# Fitting a helical minibinder to an IclR-ED domain-containing protein

This site on an IclR-ED domain-containing protein poses a mixed chemical problem. Its strands offer largely nonpolar surface to bury, while the neighbouring loops present charged side chains and backbone groups that need hydrogen-bond partners. All structures and binding changes described here are computed predictions, not measurements.

Target: MSTAPNVITQAVGALKLIPMYLNHPTIISRATLIGASAEALTLLDALPAAATELAEVFRRVDAVVQPGQVAYVTPTKCPEKPFGAVVADSHGRLLATAVGKSKEGLAELIRMQLKALPHLAGAGEDQA

Starting 64-residue binder: DELDFSNFSEEERELIKFMLDKMKNDGMSPQEVMVEFQKKAKGLTPEQKIAVFLAFLYFYYLLN

A model of the two together, with the target as the first chain:
């Protein structure tokens, strides 16, 4: 079954965004890149059950986004709402966000927010 | 000051602080904070906005 490798790939992909941002023209420090890499390794080491849950959260949220939108998920440090998500469009505009305990609840909150944005989703209008 | 803040620029740290302030002081939901964040973050690249907002979500427990 490929579920565990997919989760690891997604976690690594999300965490690689941090080093990419830190190497951007506004983020210069090698110590910062090393810290982000160490945090990624710590996350992977904690993983067996949490990685499976985060991948399932991602898939459930991903199922409600529209073409051209990208979901990102993260753990939170809040035990009562251990997962967070944000959805962006292809231009980097943040469209929806939620924190919560379950993949179904998180996805529902995201879906409701995306439905409330008719002028941004797929309409072909200017982004503001 | 803090070592965690060396991972973000001064502008990015101020935006994280702004978002935490809005939840703590004004009782805003994450979605309301997102709307206000985007008004203040127009100078950031898409990748920077996503990273800063994910950092805000990661530290969400500071308000609960």
């Amino acid at each position: 079954m490929s579920t565990a490798p997919n989760v690891i790939t997604q976690a690594v992909g999300a965490l690689k965004l941090i080093p990419m941002y830190l190497n951007h023209p506004t983020i210069i420090s090698r110590a910062t890149l090393i810290g982000a890499s160490a945090e990624a390794l710590t996350l992977l080491d904690a993983l067996p059950a949490a990685a499976t849950e985060l991948a399932e959260v991602f898939r459930r949220v991903d199922a409600v986004v529209q073409p051209g939108q990208v979901a990102y998920v993260t753990p939170t440090k809040c035990p009562e709402k251990p997962f967070g998500a944000v959805v962006a469009d292809s231009h980097g505009r943040l469209l929806a966000t939620a924190v919560g305990k379950s993949k179904e609840g998180l996805a529902e909150l995201i879906r409701m927010q995306l439905k409330a944005l008719p002028h941004l989703a797929g309409a072909g209008e200017d982004q503001a | 000051d803090e070592l965690d803040f060396s991972n973000f620029s001064e502008e990015e740290r101020e935006l994280i602080k702004f978002m935490l302030d809005k939840m703590k002081n004004d009782g805003m939901s994450p979605q309301e904070v997102m709307v206000e964040f985007q008004k203040k973050a127009k100078g950031l690249t898409p990748e920077q906005k996503i990273a800063v907002f994910l950092a805000f979500l990661y530290f969400y427990y500071l308000l609960n």

Each design mutates the running best, initially the starting binder. Mutations carry forward only where stated.

## The binder's ends and nearby helices

The first design makes L63Y, replacing a tail leucine with no lasting target contact. It would seem that L63Y leaves predicted affinity higher, and it enters the running best. The tyrosine finds no stable partner either, but the binder shifts and its Q31 gains a hydrogen bond to the backbone of target T97, suggesting an indirect benefit.

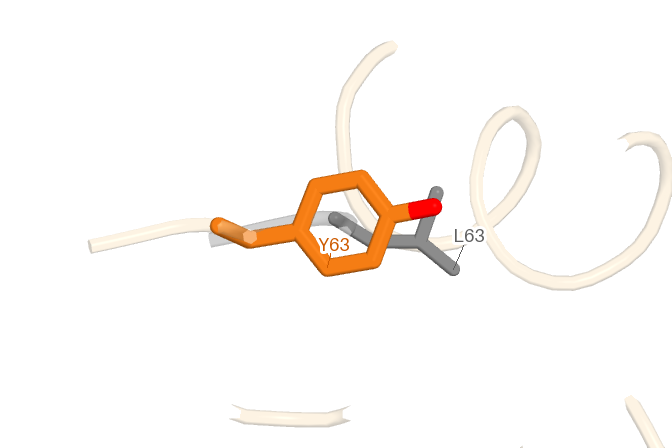
L63Y has no target residue near enough to draw; close-ups show old side chains gray, new ones orange and target residues blue. In every panel, a dashed line is a polar contact in that particular model; the text counts only contacts that most of the models share.

In A51L+Y58F+N64T, binder A51 has no regular partner, N64 grazes target C78, and Y58 rests against target P75 and K77, bonding backbone to backbone with the latter. Carrying these mutations, the binder is predicted to bind far worse than the running best. It cannot be placed reliably, so contacts offer no explanation.

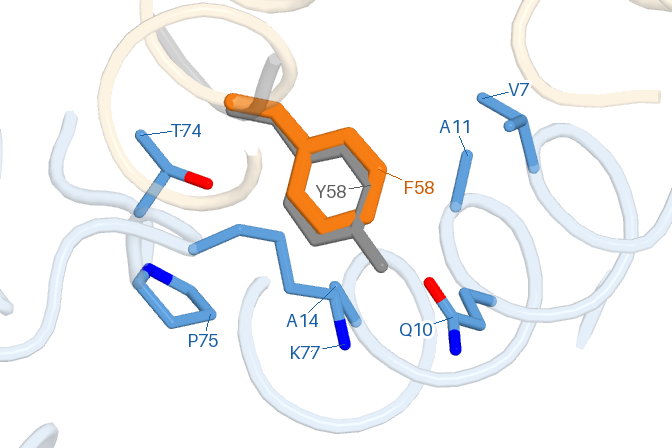
Y58F, overlaid on the earlier pose, near target P75 and K77.

F5V+K49N+N64S replaces F5 and N64, which brush target I8 and C78 respectively, and K49, which hydrogen-bonds to the backbone of target G92. The combination likely makes the modelled binder neither tighter nor looser. Binder N49 only skims target G92 and L94, while V5 and S64 sit free, so the lysine's bond appears dispensable.

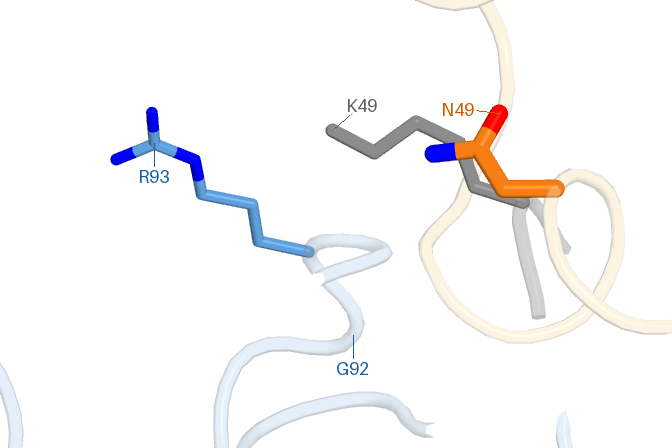
K49N beside target G92 and R93.

E12I+M34L+Y61G changes the unengaged E12, the M34 lying across target L94 through T97, and the Y61 against target K77 and C78. It would seem that the trio leaves predicted affinity far lower. Binder I12 reaches target L22, but L34 misses target L95 and G61 hardly meets C78. Branched leucine may fit the strand less well, though its effect is not isolated.

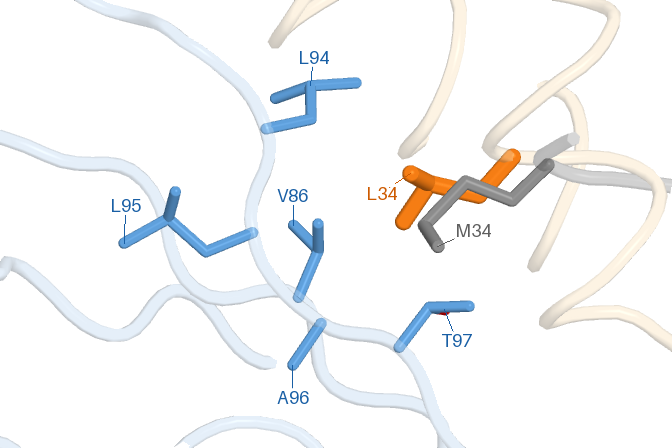
M34L beside target V86 and L94 through T97.

L3Y replaces a loop leucine resting on target L33. Carrying it, the binder is expected to bind like the running best. The tyrosine holds no lasting contact, suggesting that this peripheral interaction contributes little.

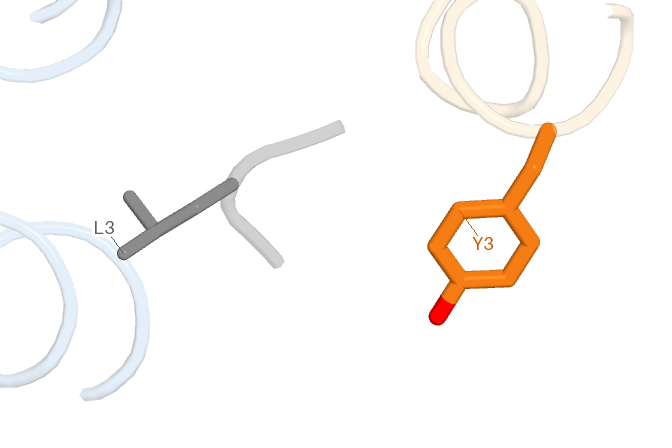
L3Y, with the old binder overlaid on the new pose and no target residue nearby.

In V35I+K49Q+F59Y, only K49 starts with a steady partner, the backbone of target G92. These mutations likely make the modelled binder far looser. The pose moves, binder Q49 disengages, I35 stays free, and Y59 brushes target K77. Since losing the lysine's bond is tolerated earlier, the contacts do not explain this drop.

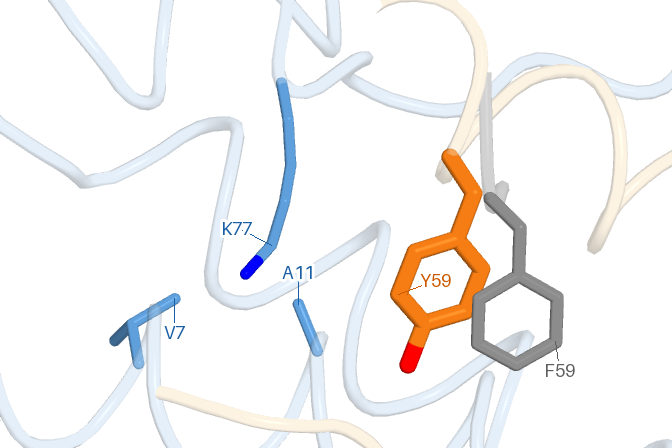
F59Y near target V7, A11 and K77.

F5L+F59Y+Y61G revisits F5, lightly touching target I8, the unengaged F59, and Y61, against target K77 and C78. It would seem that this set leaves predicted affinity higher, and all three join L63Y in the running best. Binder L5 is free and G61 only grazes target C78, but Y59 settles against target K77, and binder Y60 gains backbone hydrogen bonds with target K77 and C78. Glycine's flexibility may let the tail align with this loop. However, F59Y and Y61G each also occur in much poorer designs, so neither earns the credit alone.

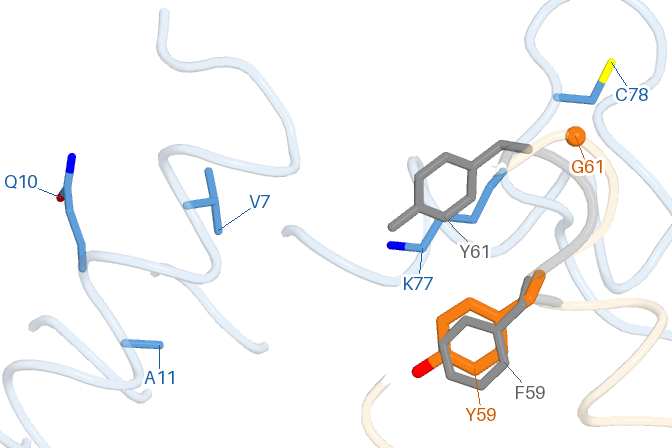
Y61G and F59Y beside target K77 and C78.

## The helices over the target strands

M34Y replaces the second helix's methionine spanning target L94 through T97. Carrying it, the binder is predicted to bind far worse than the running best. Tyrosine retains only target L94, and binder F37 and Q38 lose their hold on that residue. A rigid, hydroxyl-tipped ring probably cannot follow the strand as methionine does, and displaces the helix.

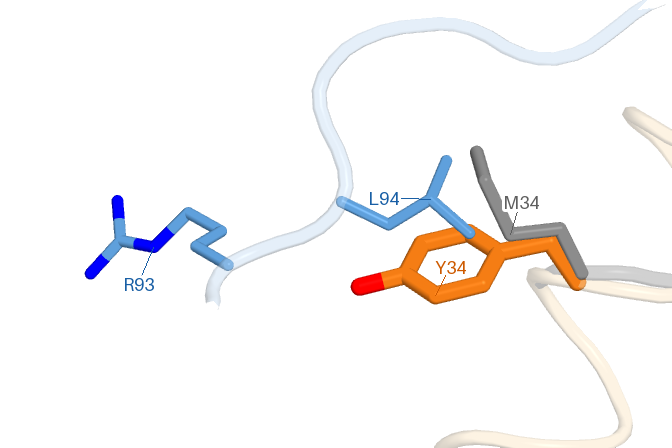
M34Y near target R93 and L94, with the old binder overlaid on the new pose.

L54A shortens a third-helix leucine nestled among target Y72, T74 and V86. It likely makes the modelled binder much looser. Alanine scarcely reaches target T74, and binder Y60 loses its backbone bond to target K77. A lone methyl group presumably leaves this patch underfilled.

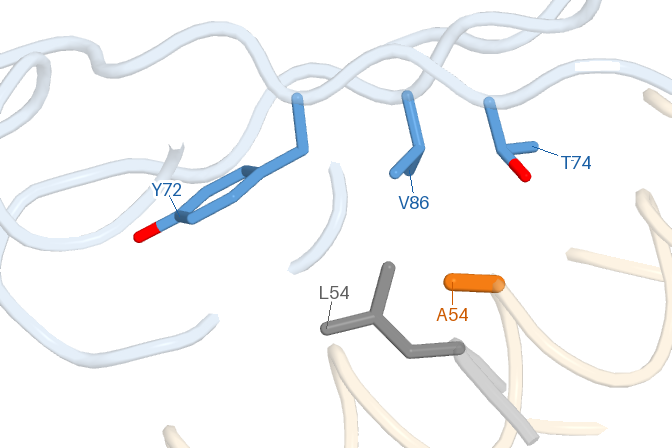
L54A facing target Y72, T74 and V86.

## The target's K77 loop and its surroundings

F37L+G61F+L62Y changes F37, seated on target L94, and G61 and L62, which skim target C78 and K77 respectively. It would seem that these mutations leave computed affinity far lower. Binder L37 hardly reaches target L94, neither new ring finds a partner, and binder Y60 loses its backbone bonds to the loop. Both thinner packing and a rearranged tail may contribute.

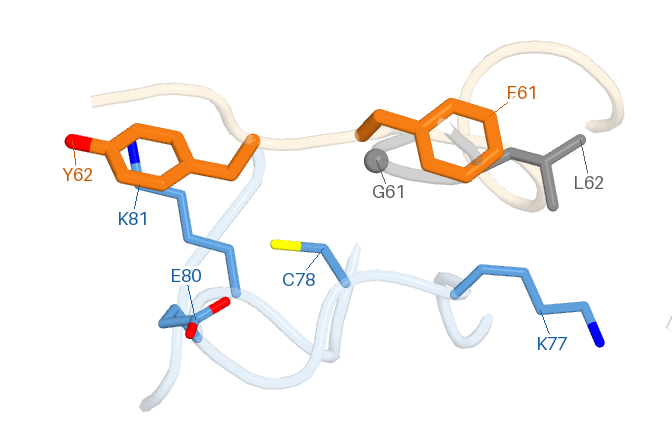
G61F and L62Y near target K77, C78, E80 and K81.

Q31N+Y58M+Y60I replaces Q31 against target Q113, Y58 against target P75 and K77, and Y60 against target T76, C78, K81 and V99. Carrying them, the binder is expected to bind far worse. Binder N31 adds a hydrogen bond to target Q113, but M58 keeps only its backbone bond, and I60 retains just target T76 and V99. The broad tyrosine rings probably cover this loop better than aliphatic chains can.

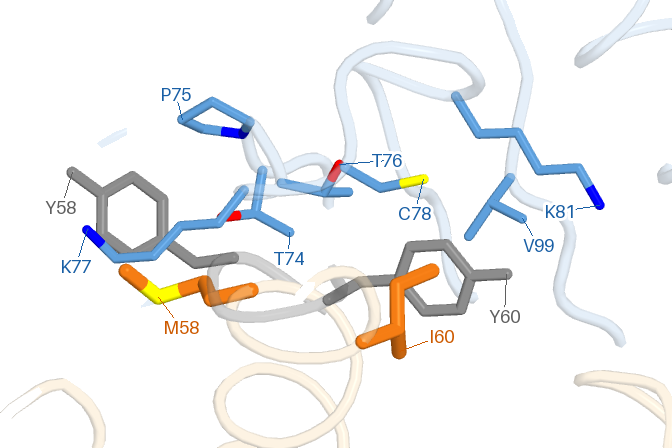
Y58M and Y60I beside target P75 through C78, K81 and V99.

Y58E alone removes the ring lying against target P75 and K77. It likely makes the modelled binder looser than the running best. Glutamate preserves the backbone bond to target K77 but loses the packing, and no salt bridge appears. Lysine's long hydrocarbon stem may matter more here than its charge.

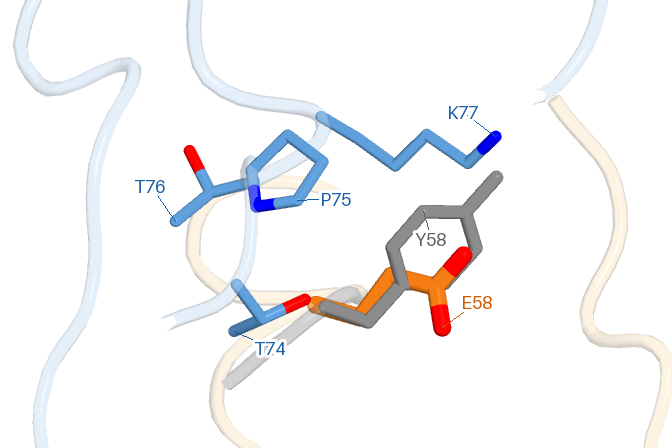
Y58E beside target T74 through K77.

Q38A+K49Y+G61Y replaces Q38, which contacts target L94 and hydrogen-bonds to its backbone, plus K49 and G61, which graze target G92 and C78. It would seem that the combination leaves predicted affinity much lower. No dependable arrangement emerges, so the missing amide cannot be separated from the added bulk.

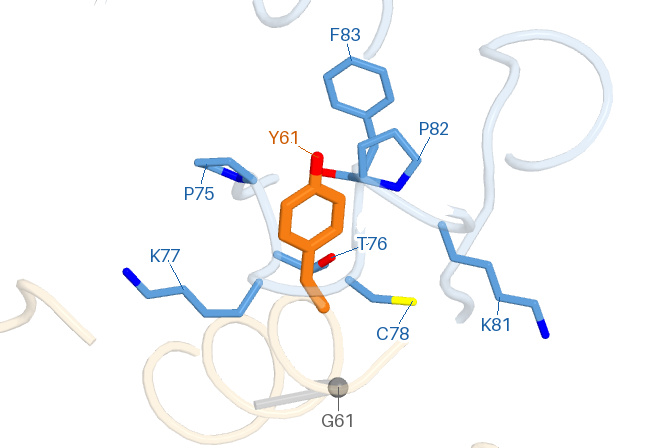
G61Y, overlaid on the earlier pose, near target K77, C78 and K81.

L54Y+Y59Q+G61I alters L54 among target Y72, T74 and V86, Y59 against target K77, and G61 at the edge of target C78. Carrying these, the binder is predicted to bind far worse. Its placement is too uncertain to read contacts; crowding at binder position 54 and a stiffer tail are only possibilities.

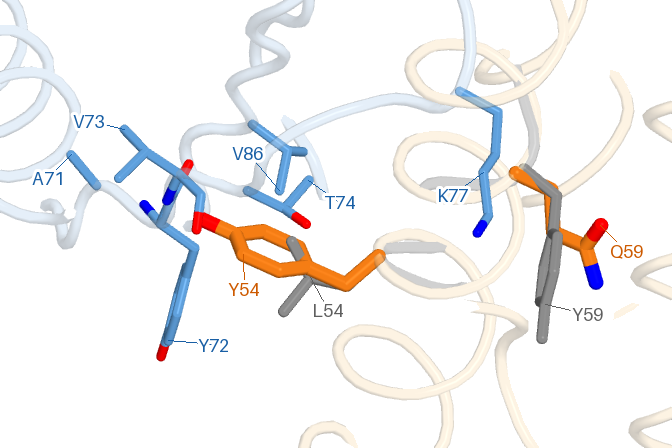
L54Y and Y59Q, overlaid on the earlier pose, near target Y72, T74, K77 and V86.

## The patch around target V86 and L94

F53H changes the third-helix ring contacting target V86, L94 and T97. It likely makes the modelled binder neither tighter nor looser, and phenylalanine stays. Histidine keeps those partners and hydrogen-bonds to target T97, although binder Y60 loses its bond to target K77. A flat ring with a satisfied polar group seems an adequate substitute.

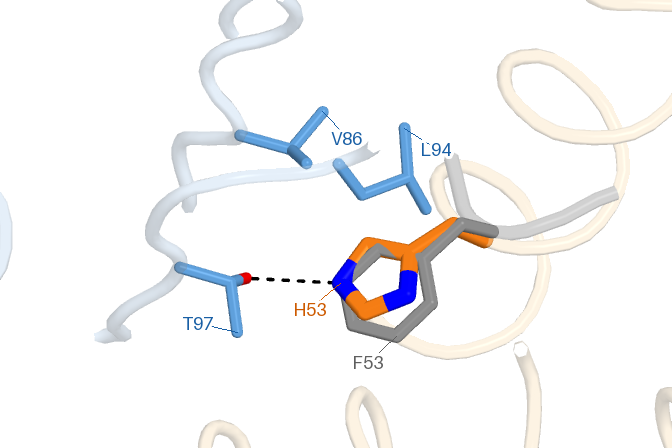
F53H among target V86, L94 and T97.

F53E replaces the same ring, again starting from target V86, L94 and T97. It would seem that F53E leaves predicted affinity far lower. The binder shifts, and glutamate keeps only target V86. Unlike histidine, it offers no flat face, and its charge is probably costly to remove from water.

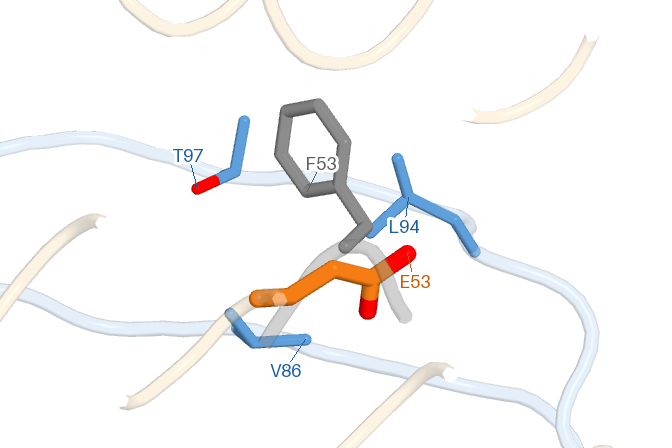
F53E near target V86, L94 and T97.

M34F exchanges the methionine across target L94 through T97 for phenylalanine. Carrying it, the binder is expected to bind worse than the running best. The ring preserves those contacts, but binder Q31 leaves target Q113 and binder L57 leaves target V86. Lacking a hydroxyl, it seems easier to accommodate than tyrosine, yet less adaptable than methionine.

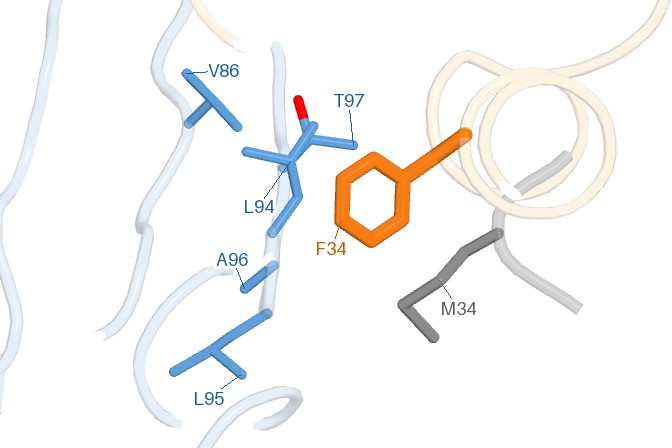
M34F beside target V86 and L94 through T97.

I50V+L54Y+L62N changes I50 on target Y72 and A88, L54 on target Y72, T74 and V86, and L62, brushing target K77. The set likely makes the modelled binder far looser. Binder V50 loses target A88, Y54 loses target V86 while bonding to the backbone of target V73, and N62 remains marginal. The new hydrogen bond apparently cannot repay the lost nonpolar packing.

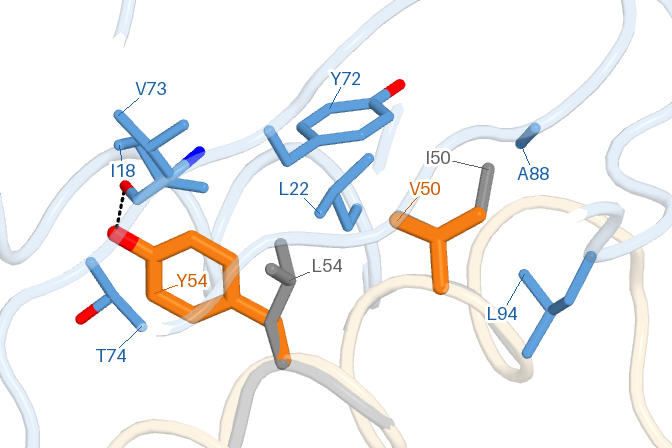
L54Y and I50V near target Y72, V73, T74 and A88, with the old binder overlaid on the new pose.

Q31N+F53Y+G61D replaces Q31 against target Q113, F53 among target V86, L94 and T97, and G61, skimming target C78. It would seem that these mutations leave computed affinity much lower. Binder D61 now leans on target C78, but N31 makes only faint contacts, Y53 loses target T97, and binder Y60 loses its backbone bonds. The damage may be spread across several positions.

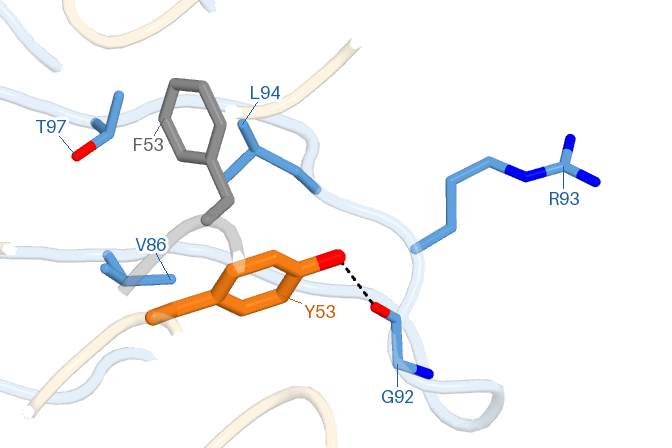
F53Y near target V86, L94 and T97.

## The whole interface

The overall best design carries F5L+F59Y+Y61G+L63Y. It is predicted to bind far better than the start, with a confidently modelled interface.

Its sequence: DELDLSNFSEEERELIKFMLDKMKNDGMSPQEVMVEFQKKAKGLTPEQKIAVFLAFLYYYGLYN

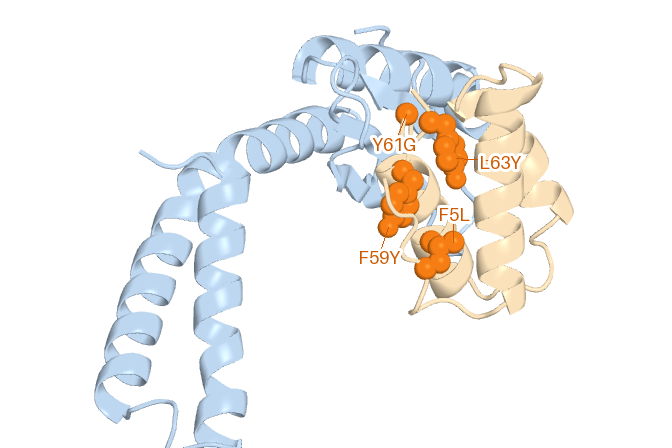
The final complex, with the target pale blue, the binder pale orange and mutated side chains as orange spheres.

The predictions favor closely fitted nonpolar side chains over the target strands: flexible methionine at binder position 34, leucine at 54, and a flat ring at 53, either phenylalanine or histidine. Binder F37, I50 and L57 extend this surface, while Q31 and Q38 provide polar edges, though none is tested alone.

Along the target's K77 loop, they favor tyrosines at binder positions 58 to 60 followed by glycine, a combination that pairs backbone with backbone; only Y58 is examined in isolation. Tyrosine at binder position 63 seems to help indirectly. On the binder, they disfavor aromatic bulk at 34, glutamate at 53 or 58, alanine and probably tyrosine at 54, and combinations that undo the tail's backbone pairing.